Our target was a protein from Alphaproteobacteria, known as phage tail assembly chaperone protein, E, or 41 or 14. The site combined its N-terminal strand and neighbouring strands with one face of a helix.

Here is the target sequence: MNLPYSITTQTGTRIDFSFPLHDETGSPVQVNQLVTRLLGALDGEIRTLGEVSNGDVLQALAITLAARAAMIEAPLASSVPLIEQLLGRALRAASEGQRRQPTSGHA

And here is the starting design, a helical minibinder of 92 residues: GVDEAALARELKRELARDREQHEDAMLRFLREVAGLSEEEARRIIDEGADEVARAIDEDPAAAYRAVREDGGVLGYLQARMFELLEEYERAQ

Here is the predicted structure of the unmutated complex.
């Protein structure tokens, strides 16, 4: 089962993704809503800060994932293989994203 | 006063933009994940968008607060759309 999801870049380019969902996903609806809420909150904060480097944003997201995983009442070592699988699959799907730009229509 | 009318227009402009940018993904989710027909999926999206537009017109300040909590106008639309999906599934 895949999560269809789209983003729009700063230049107006739409990218369509198909993110694989883990076989044990409890609620695809909740995953979809969390993705949208997280992206929206991040975009708002970046706008508030003004100029934030992409590297700093990626580092912050990686630390957030690690910190949230550490909050689970289980040893972090038991979560690492799942986290790496989820992130690896999502990154692979992102690299396969379909860019949809307005056709310029040059004749 | 005038600020509320401007807020409503801005929110509706964002709604139209988000539909243009994201509707195909929402349709695919409803069809491929929720198992709806294309007609059912389009109806849920249209009804959700209509409800959001009415909420914006009725109380733009309240709609703005909801938008901020839901991750933007797209998140607000998705939340309403998924509530309609739940209602549809329950009536099944």

All the structures and binding effects we will discuss came from computation, and none was measured. In each round, a script mutated the binder, always starting from the running best.

## Round 1: R28A/F29H

We began in the binder's first helix. R28 rested against target P4, while F29 nestled among target L3, P4, P28, V29 and N32. The binder bearing R28A/F29H was predicted to stick far worse than the starting design. It could not be placed reliably on the target. Perhaps histidine was too polar for that largely hydrophobic patch, though losing the arginine may also have mattered.

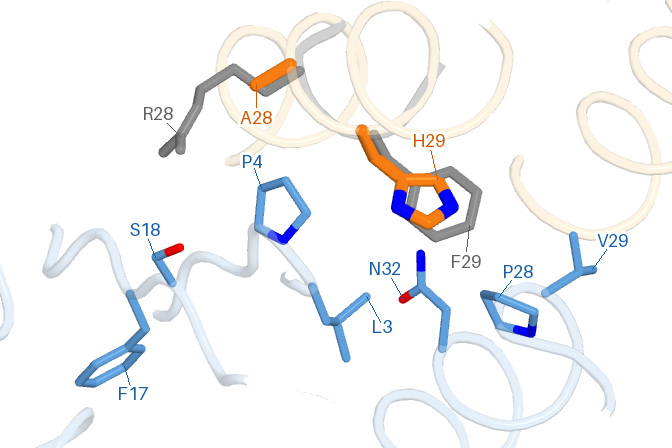
R28A/F29H is laid onto the earlier design's pose near target L3, P4, P28, V29 and N32, with old side chains gray, new ones orange and target residues blue. Each close-up shows one of several predicted models, with close polar atoms joined by dashes; a bond that most other predictions lack is treated as absent in the text.

## Round 2: D70Y/G71A

Binder D70, in helix 3, formed a salt bridge with target R37, and the loop residue G71 only grazed target T36, R37 and G40. The prediction marked D70Y/G71A as affinity-enhancing, and it became the running best. Y70 now lay against target R37, and A71 against R37, G40 and A41. Closer packing apparently outweighed the lost charge pair.

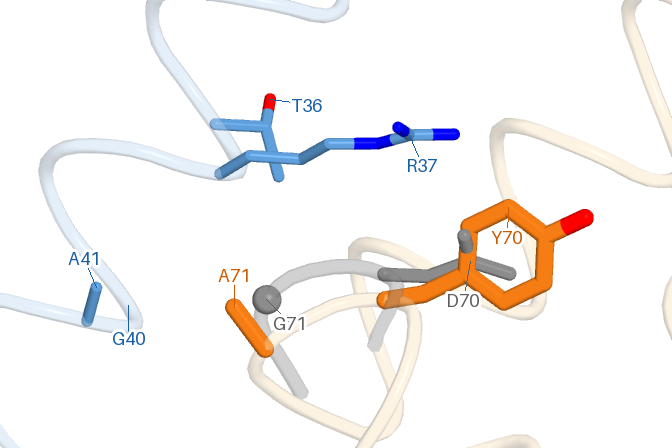
D70Y/G71A is shown beside target T36, R37, G40 and A41.

## Round 3: Q21R/A71G

Binder Q21, in helix 1, touched and hydrogen-bonded to target T8, while A71 sat against target R37, G40 and A41. With Q21R/A71G, the modelled interaction was undermined. Arginine still touched T8 but lost the hydrogen bond, and glycine hardly reached the target helix. Either loss could have been responsible.

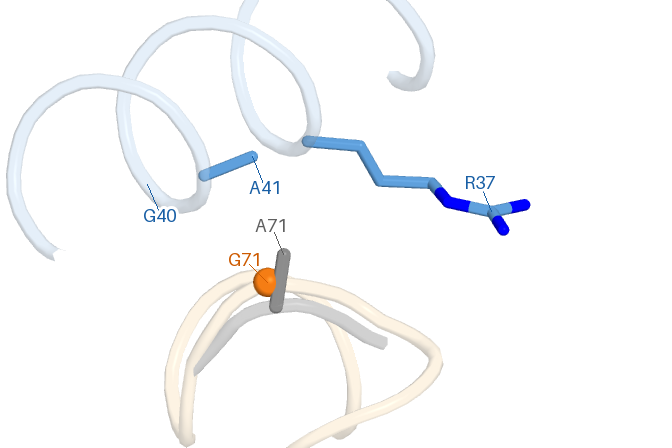
A71G is shown beside target R37, G40 and A41.

## Round 4: H22Q

Next door, binder H22 hydrogen-bonded to the backbone of target S6. H22Q greatly weakened predicted binding. Yet glutamine kept that bond and also leaned on S6. Binder Q21 lost its packing against target T8, but the contacts did not really explain so large a drop.

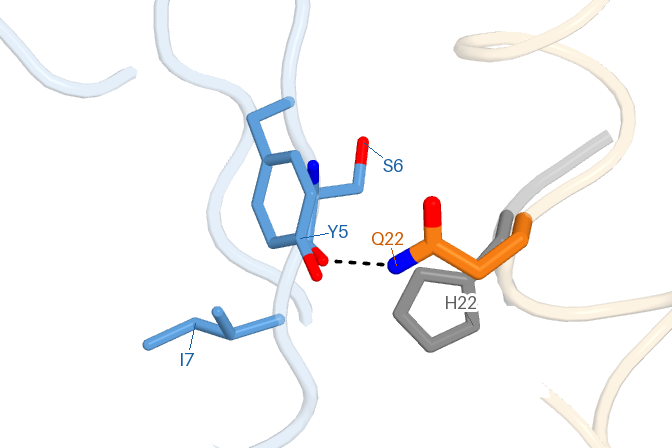
H22Q is shown along target Y5, S6 and I7.

## Round 5: E20A/V33I

In binder helix 1, E20 brushed target R14, and V33 rested on target M1 and P28. Once E20A/V33I was introduced, the design became a weaker binder in the prediction. The contacts stayed essentially the same, leaving the cause open, although removing a negative charge near R14 may have cost some attraction.

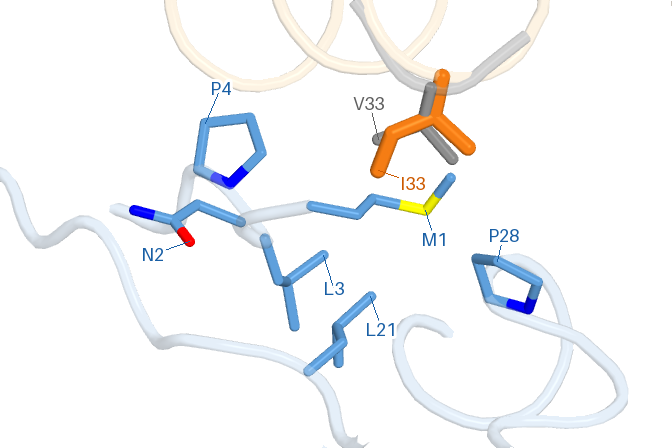
V33I is shown with target M1, P28 and nearby residues.

## Round 6: H22F/D24R/P60A/A71G

Binder H22 bonded to the target's S6 backbone, D24 skimmed target R14, and P60, in helix 3, had no lasting contact. A71 met target R37, G40 and A41. For H22F/D24R/P60A/A71G, binding was expected to fall far below the running best. No trustworthy complex emerged. Phenylalanine cannot make histidine's side-chain hydrogen bond, and arginine would bring positive charge near R14, but we could not single out a cause.

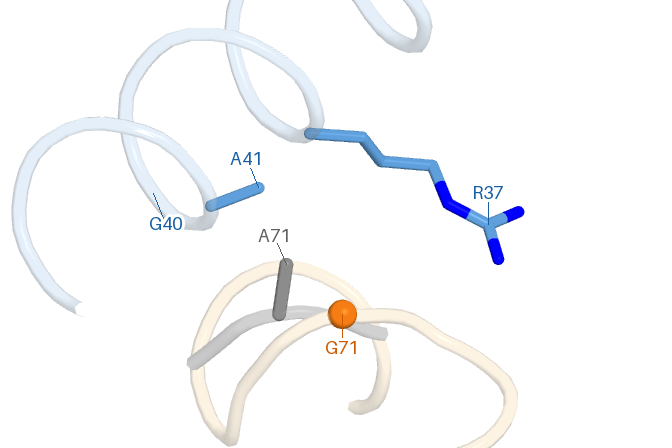
The A71G mutation of this variant is shown near target R37, G40 and A41.

## Round 7: A71G/Q78N

Binder Q78, in helix 4, both touched and hydrogen-bonded to target N32 and T36. Farther along that target helix, R37, G40 and A41 cradled binder A71. The binder bearing A71G/Q78N was predicted to hold on far less well than the running best. Its position on the target was uncertain. Each mutation removed a carbon, so both residues may have fallen short of their partners.

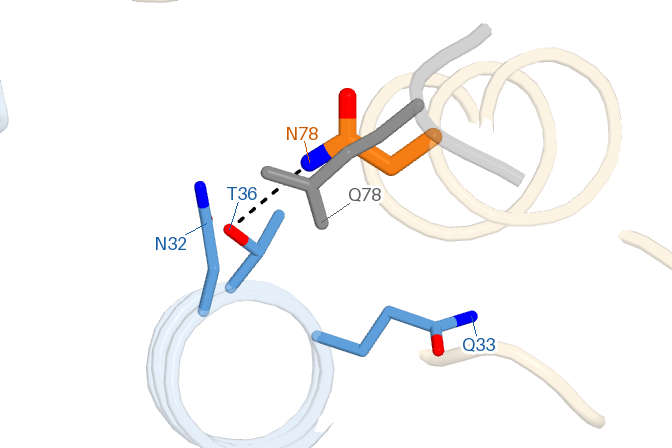
Q78N is shown facing target N32, Q33 and T36.

## Round 8: Q21Y/F82L

Binder Q21 hydrogen-bonded to target T8, and F82, in helix 4, lay across target V29, N32 and Q33. Q21Y/F82L was computed to be strongly affinity-reducing, with no dependable binding arrangement. Tyrosine may have been too bulky beside the strand, or leucine too small to replace a flat ring against the helix.

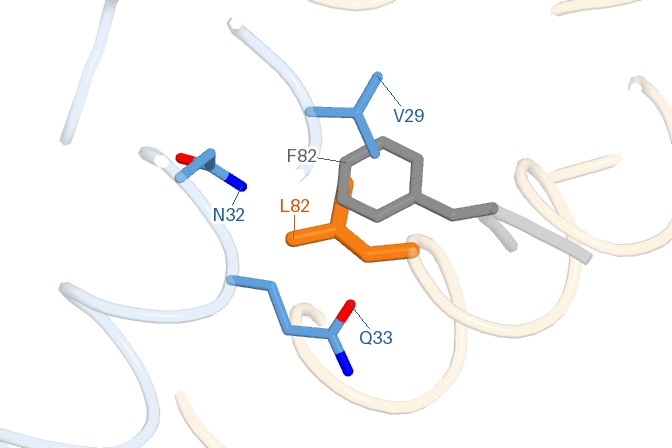
F82L is shown beside target V29, N32 and Q33.

## Round 9: Y70W/Q78F

Binder Y70 leaned on target R37, and Q78 hydrogen-bonded to target N32 and T36. With Y70W/Q78F, the predicted interaction was severely undermined, and the binder found no convincing placement. Phenylalanine could not supply glutamine's hydrogen bonds, and either larger side chain might have crowded the target helix.

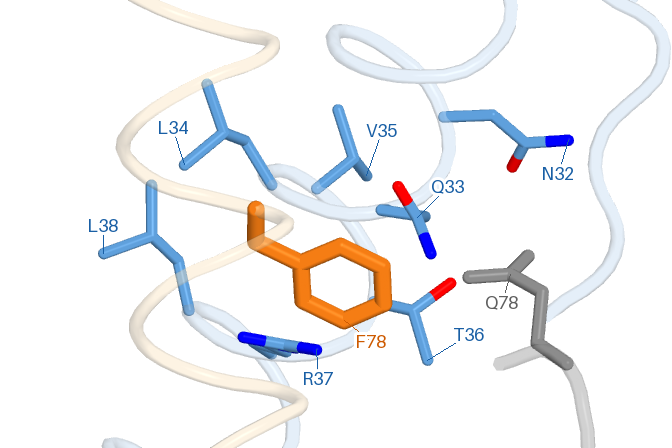
Q78F is laid onto the earlier design's pose beside target residues N32 through L38.

## Round 10: E20Q/F29L/L74Q/F82K

Binder E20 grazed target R14, and F29 occupied the patch around target P4 and P28. In helix 4, L74 touched target T36, and F82 covered target V29, N32 and Q33. E20Q/F29L/L74Q/F82K sharply weakened computed binding. There was no reliable structure to inspect, but shrinking one hydrophobic side chain and making others polar or charged plausibly eroded the packing surface.

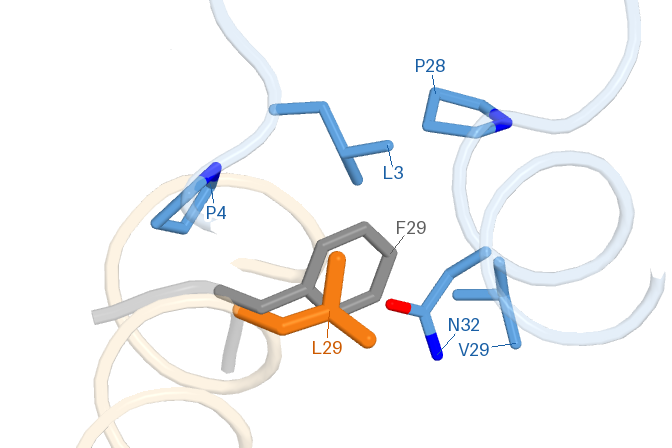
F29L is shown among target L3, P4, P28, V29 and N32.

## Round 11: A34M

Binder A34, in helix 1, made no consistent contact with the target. Once A34M was introduced, the design became a tighter predicted binder and took over as the running best. Methionine reached target V29, although binder F82 lost its contact with target N32. The long, flexible side chain probably covered hydrophobic surface beyond alanine's reach.

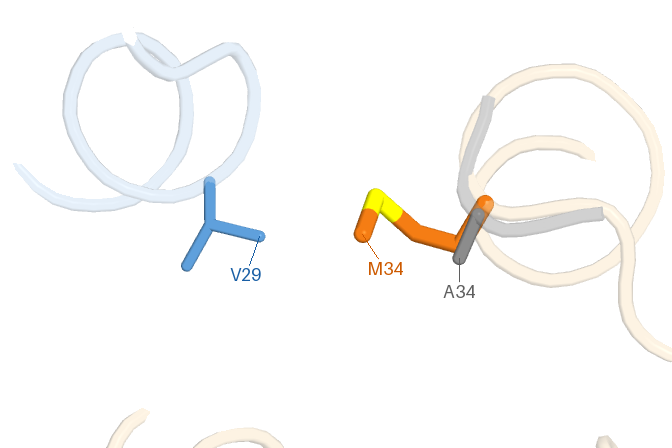
A34M is shown beside target V29.

## Round 12: A16Q/F29Y/L74T/Q78H

In binder helix 1, A16 had no regular partner, while F29 sat among target L3, P4, P28, V29 and N32. Binder L74 and Q78 both touched target T36, Q78 with a hydrogen bond. For A16Q/F29Y/L74T/Q78H, binding was expected to drop steeply relative to the running best. The complex was left poorly defined. Burying tyrosine's hydroxyl could have been costly, as could disturbing the fit around T36.

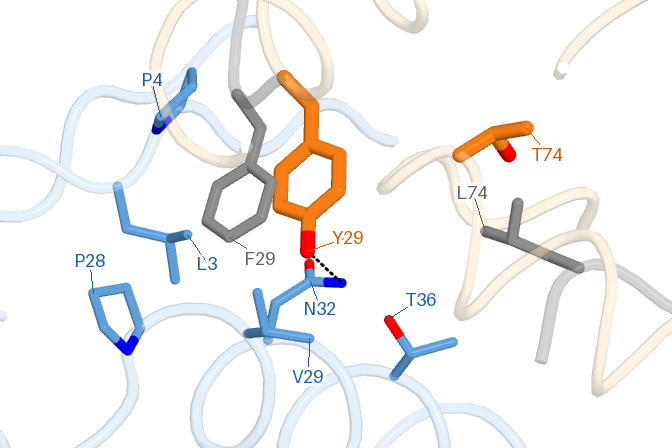
F29Y and L74T are shown with target L3, P4, P28, V29, N32 and T36.

## Round 13: H22Q/A61L/Y64L/A79Q

Binder H22 bonded to the target's S6 backbone. A61 and Y64, in helix 3, had no steady hold on the target, and A79, in helix 4, just reached target Q33 and R37. The binder bearing H22Q/A61L/Y64L/A79Q was predicted to stick better than the running best, and all four mutations were carried forward.

Q79 now hydrogen-bonded to target Q33. Binder Q22 kept the backbone bond and lay against target Y5 and S6. Binder Q21 gained its own bond to the S6 backbone and shifted its packing from target T8 to I7, while binder A25 picked up target P4. Remember that H22Q alone had fared badly. Its effect seemed to depend on its companions, and we could not credit any one mutation.

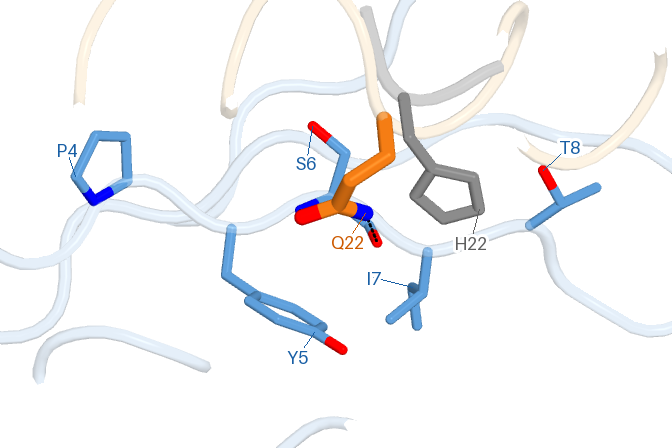
H22Q is shown along target P4, Y5, S6, I7 and T8.

## Round 14: Q21R

By now, binder Q21 hydrogen-bonded to the backbone of target S6 and T8 and to the T8 side chain, while touching S6 and I7. The prediction marked Q21R as strongly affinity-reducing. No credible placement was found. Glutamine's amide both donates and accepts hydrogen bonds, which likely suited this strand better than arginine's longer side chain, which only donates.

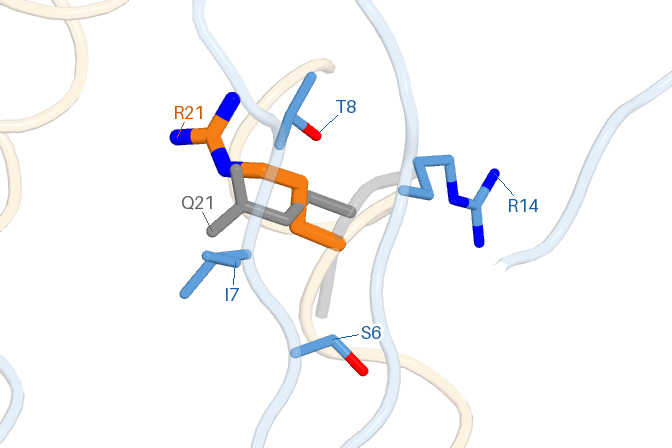
Q21R is laid onto the earlier design's pose near target S6, I7, T8 and R14.

## Round 15: L74F

Binder L74 rested on target T36. With L74F, the modelled interaction was badly undermined. The ring still touched T36, but elsewhere binder Q21 lost its bond to target S6 and moved its packing from I7 back to T8, and binder Q22 let go of target Y5. Extra bulk against the helix may have nudged the binder out of its fit along the strand.

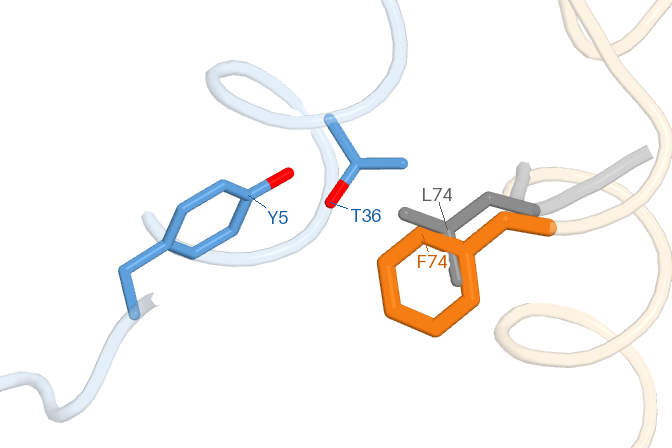
L74F is shown with target Y5 and T36.

## Round 16: A71G

The methyl group of binder A71 was tucked against target R37, G40 and A41. On its own, A71G greatly weakened predicted binding. Glycine only brushed the helix, and binder Q21 and Q22 lost the same strand contacts as with L74F. A glycine such as target G40 leaves a hollow in a helix surface, so alanine probably filled it while also stiffening the binder's loop.

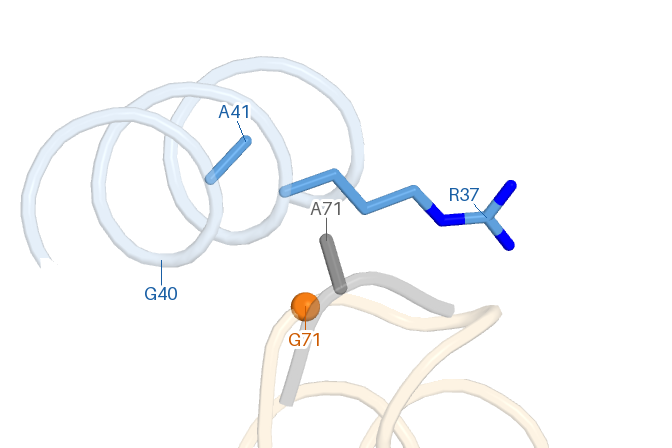
A71G is shown opposite target R37, G40 and A41.

## Round 17: Q79Y

Binder Q79 hydrogen-bonded to target Q33. Once Q79Y was introduced, the design became a weaker predicted binder. Tyrosine lost the bond and made only glancing contact with target Q33 and R37. A flexible amide apparently met Q33 more easily than a rigid ring could.

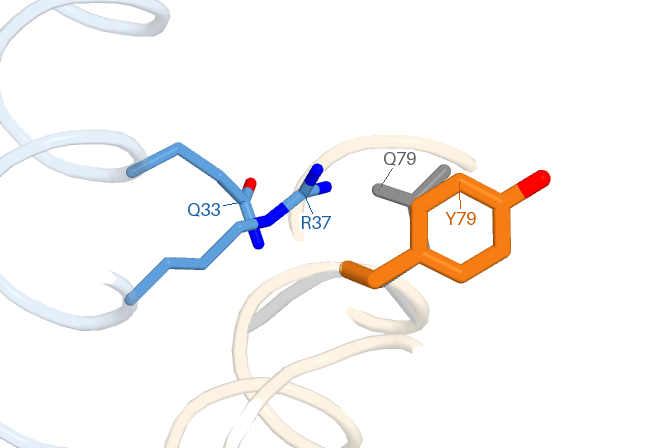
Q79Y is shown near target Q33 and R37.

## Round 18: E20D/Q21D/Q22M/Y70S

Binder E20 made a backbone hydrogen bond to target R14, Q21 and Q22 gripped the target strand from Y5 to T8, and Y70 leaned on target R37. For E20D/Q21D/Q22M/Y70S, binding was expected to decrease relative to the running best.

D21 bonded to target T8 and formed a salt bridge with R14, but D20 and S70 scarcely touched the target, and M22 had no stable contact. Binder Q78 and F82 gained packing on target N32, while A25 lost target P4 and Q79 lost its bond to target Q33. The gains seemingly did not cover the losses.

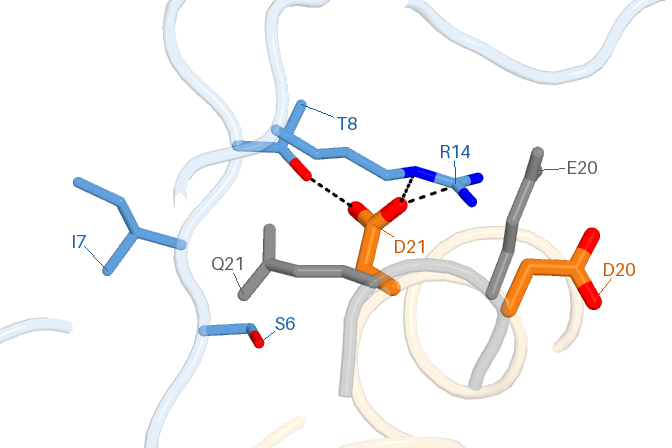
E20D and Q21D are shown near target S6, I7, T8 and R14.

## Round 19: Y70W

Here only binder Y70, lying against target R37, was changed. The binder bearing Y70W was predicted to stick far worse than the running best, and it could not be positioned with confidence. An aromatic ring alone was evidently not enough, and tryptophan may have been too large or awkwardly shaped.

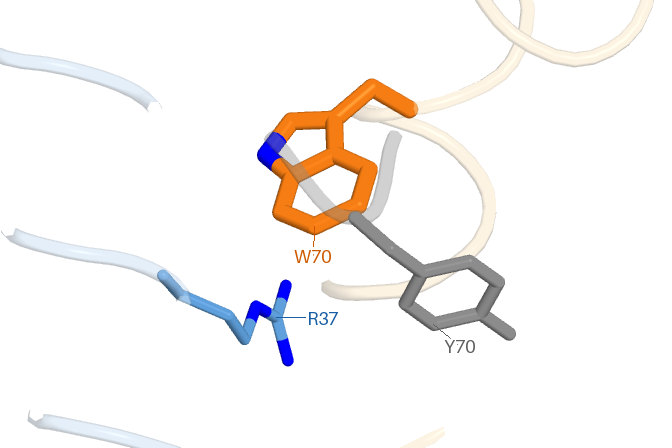
Y70W is laid onto the earlier design's pose beside target R37.

## What the predictions favored

The overall best was the design from round 13, carrying H22Q/A34M/A61L/Y64L/D70Y/G71A/A79Q. It was predicted to bind far better than the start, with a confidently modelled interface.

Here is its sequence: GVDEAALARELKRELARDREQQEDAMLRFLREVMGLSEEEARRIIDEGADEVARAIDEDPLAALRAVREYAGVLGYLQQRMFELLEEYERAQ

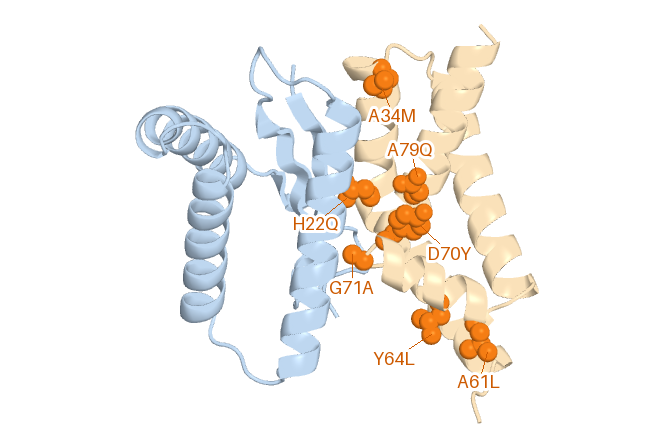
The whole final complex is shown with the target pale blue, the binder pale orange and the side chains that differ from the start as orange spheres.

So what did this target want? Along its strand, from Y5 to T8, the predictions favored hydrogen-bonding side chains: glutamine at binder position 21, and at 22 either histidine or, only alongside the other round 13 mutations, glutamine. Nearby, the best design retained acidic E20 and D24, facing target R14 and R100.

Around the target's N-terminus, P28 and V29, they favored hydrophobic cover from binder F29, V33, M34 and F82, although only the methionine was tested alone. Along the target helix, they favored closely matched sizes, with binder tyrosine at 70, alanine at 71 and leucine at 74. Binder glutamines at 78 and 79 supplied hydrogen bonds to target N32, T36 and Q33.

The clearest things to avoid, according to the predictions, were arginine at binder position 21, glycine at 71, and added aromatic bulk at 70, 74 or 79. Replacing F29, Q78 or F82 also went with large predicted losses, though always in company with other mutations.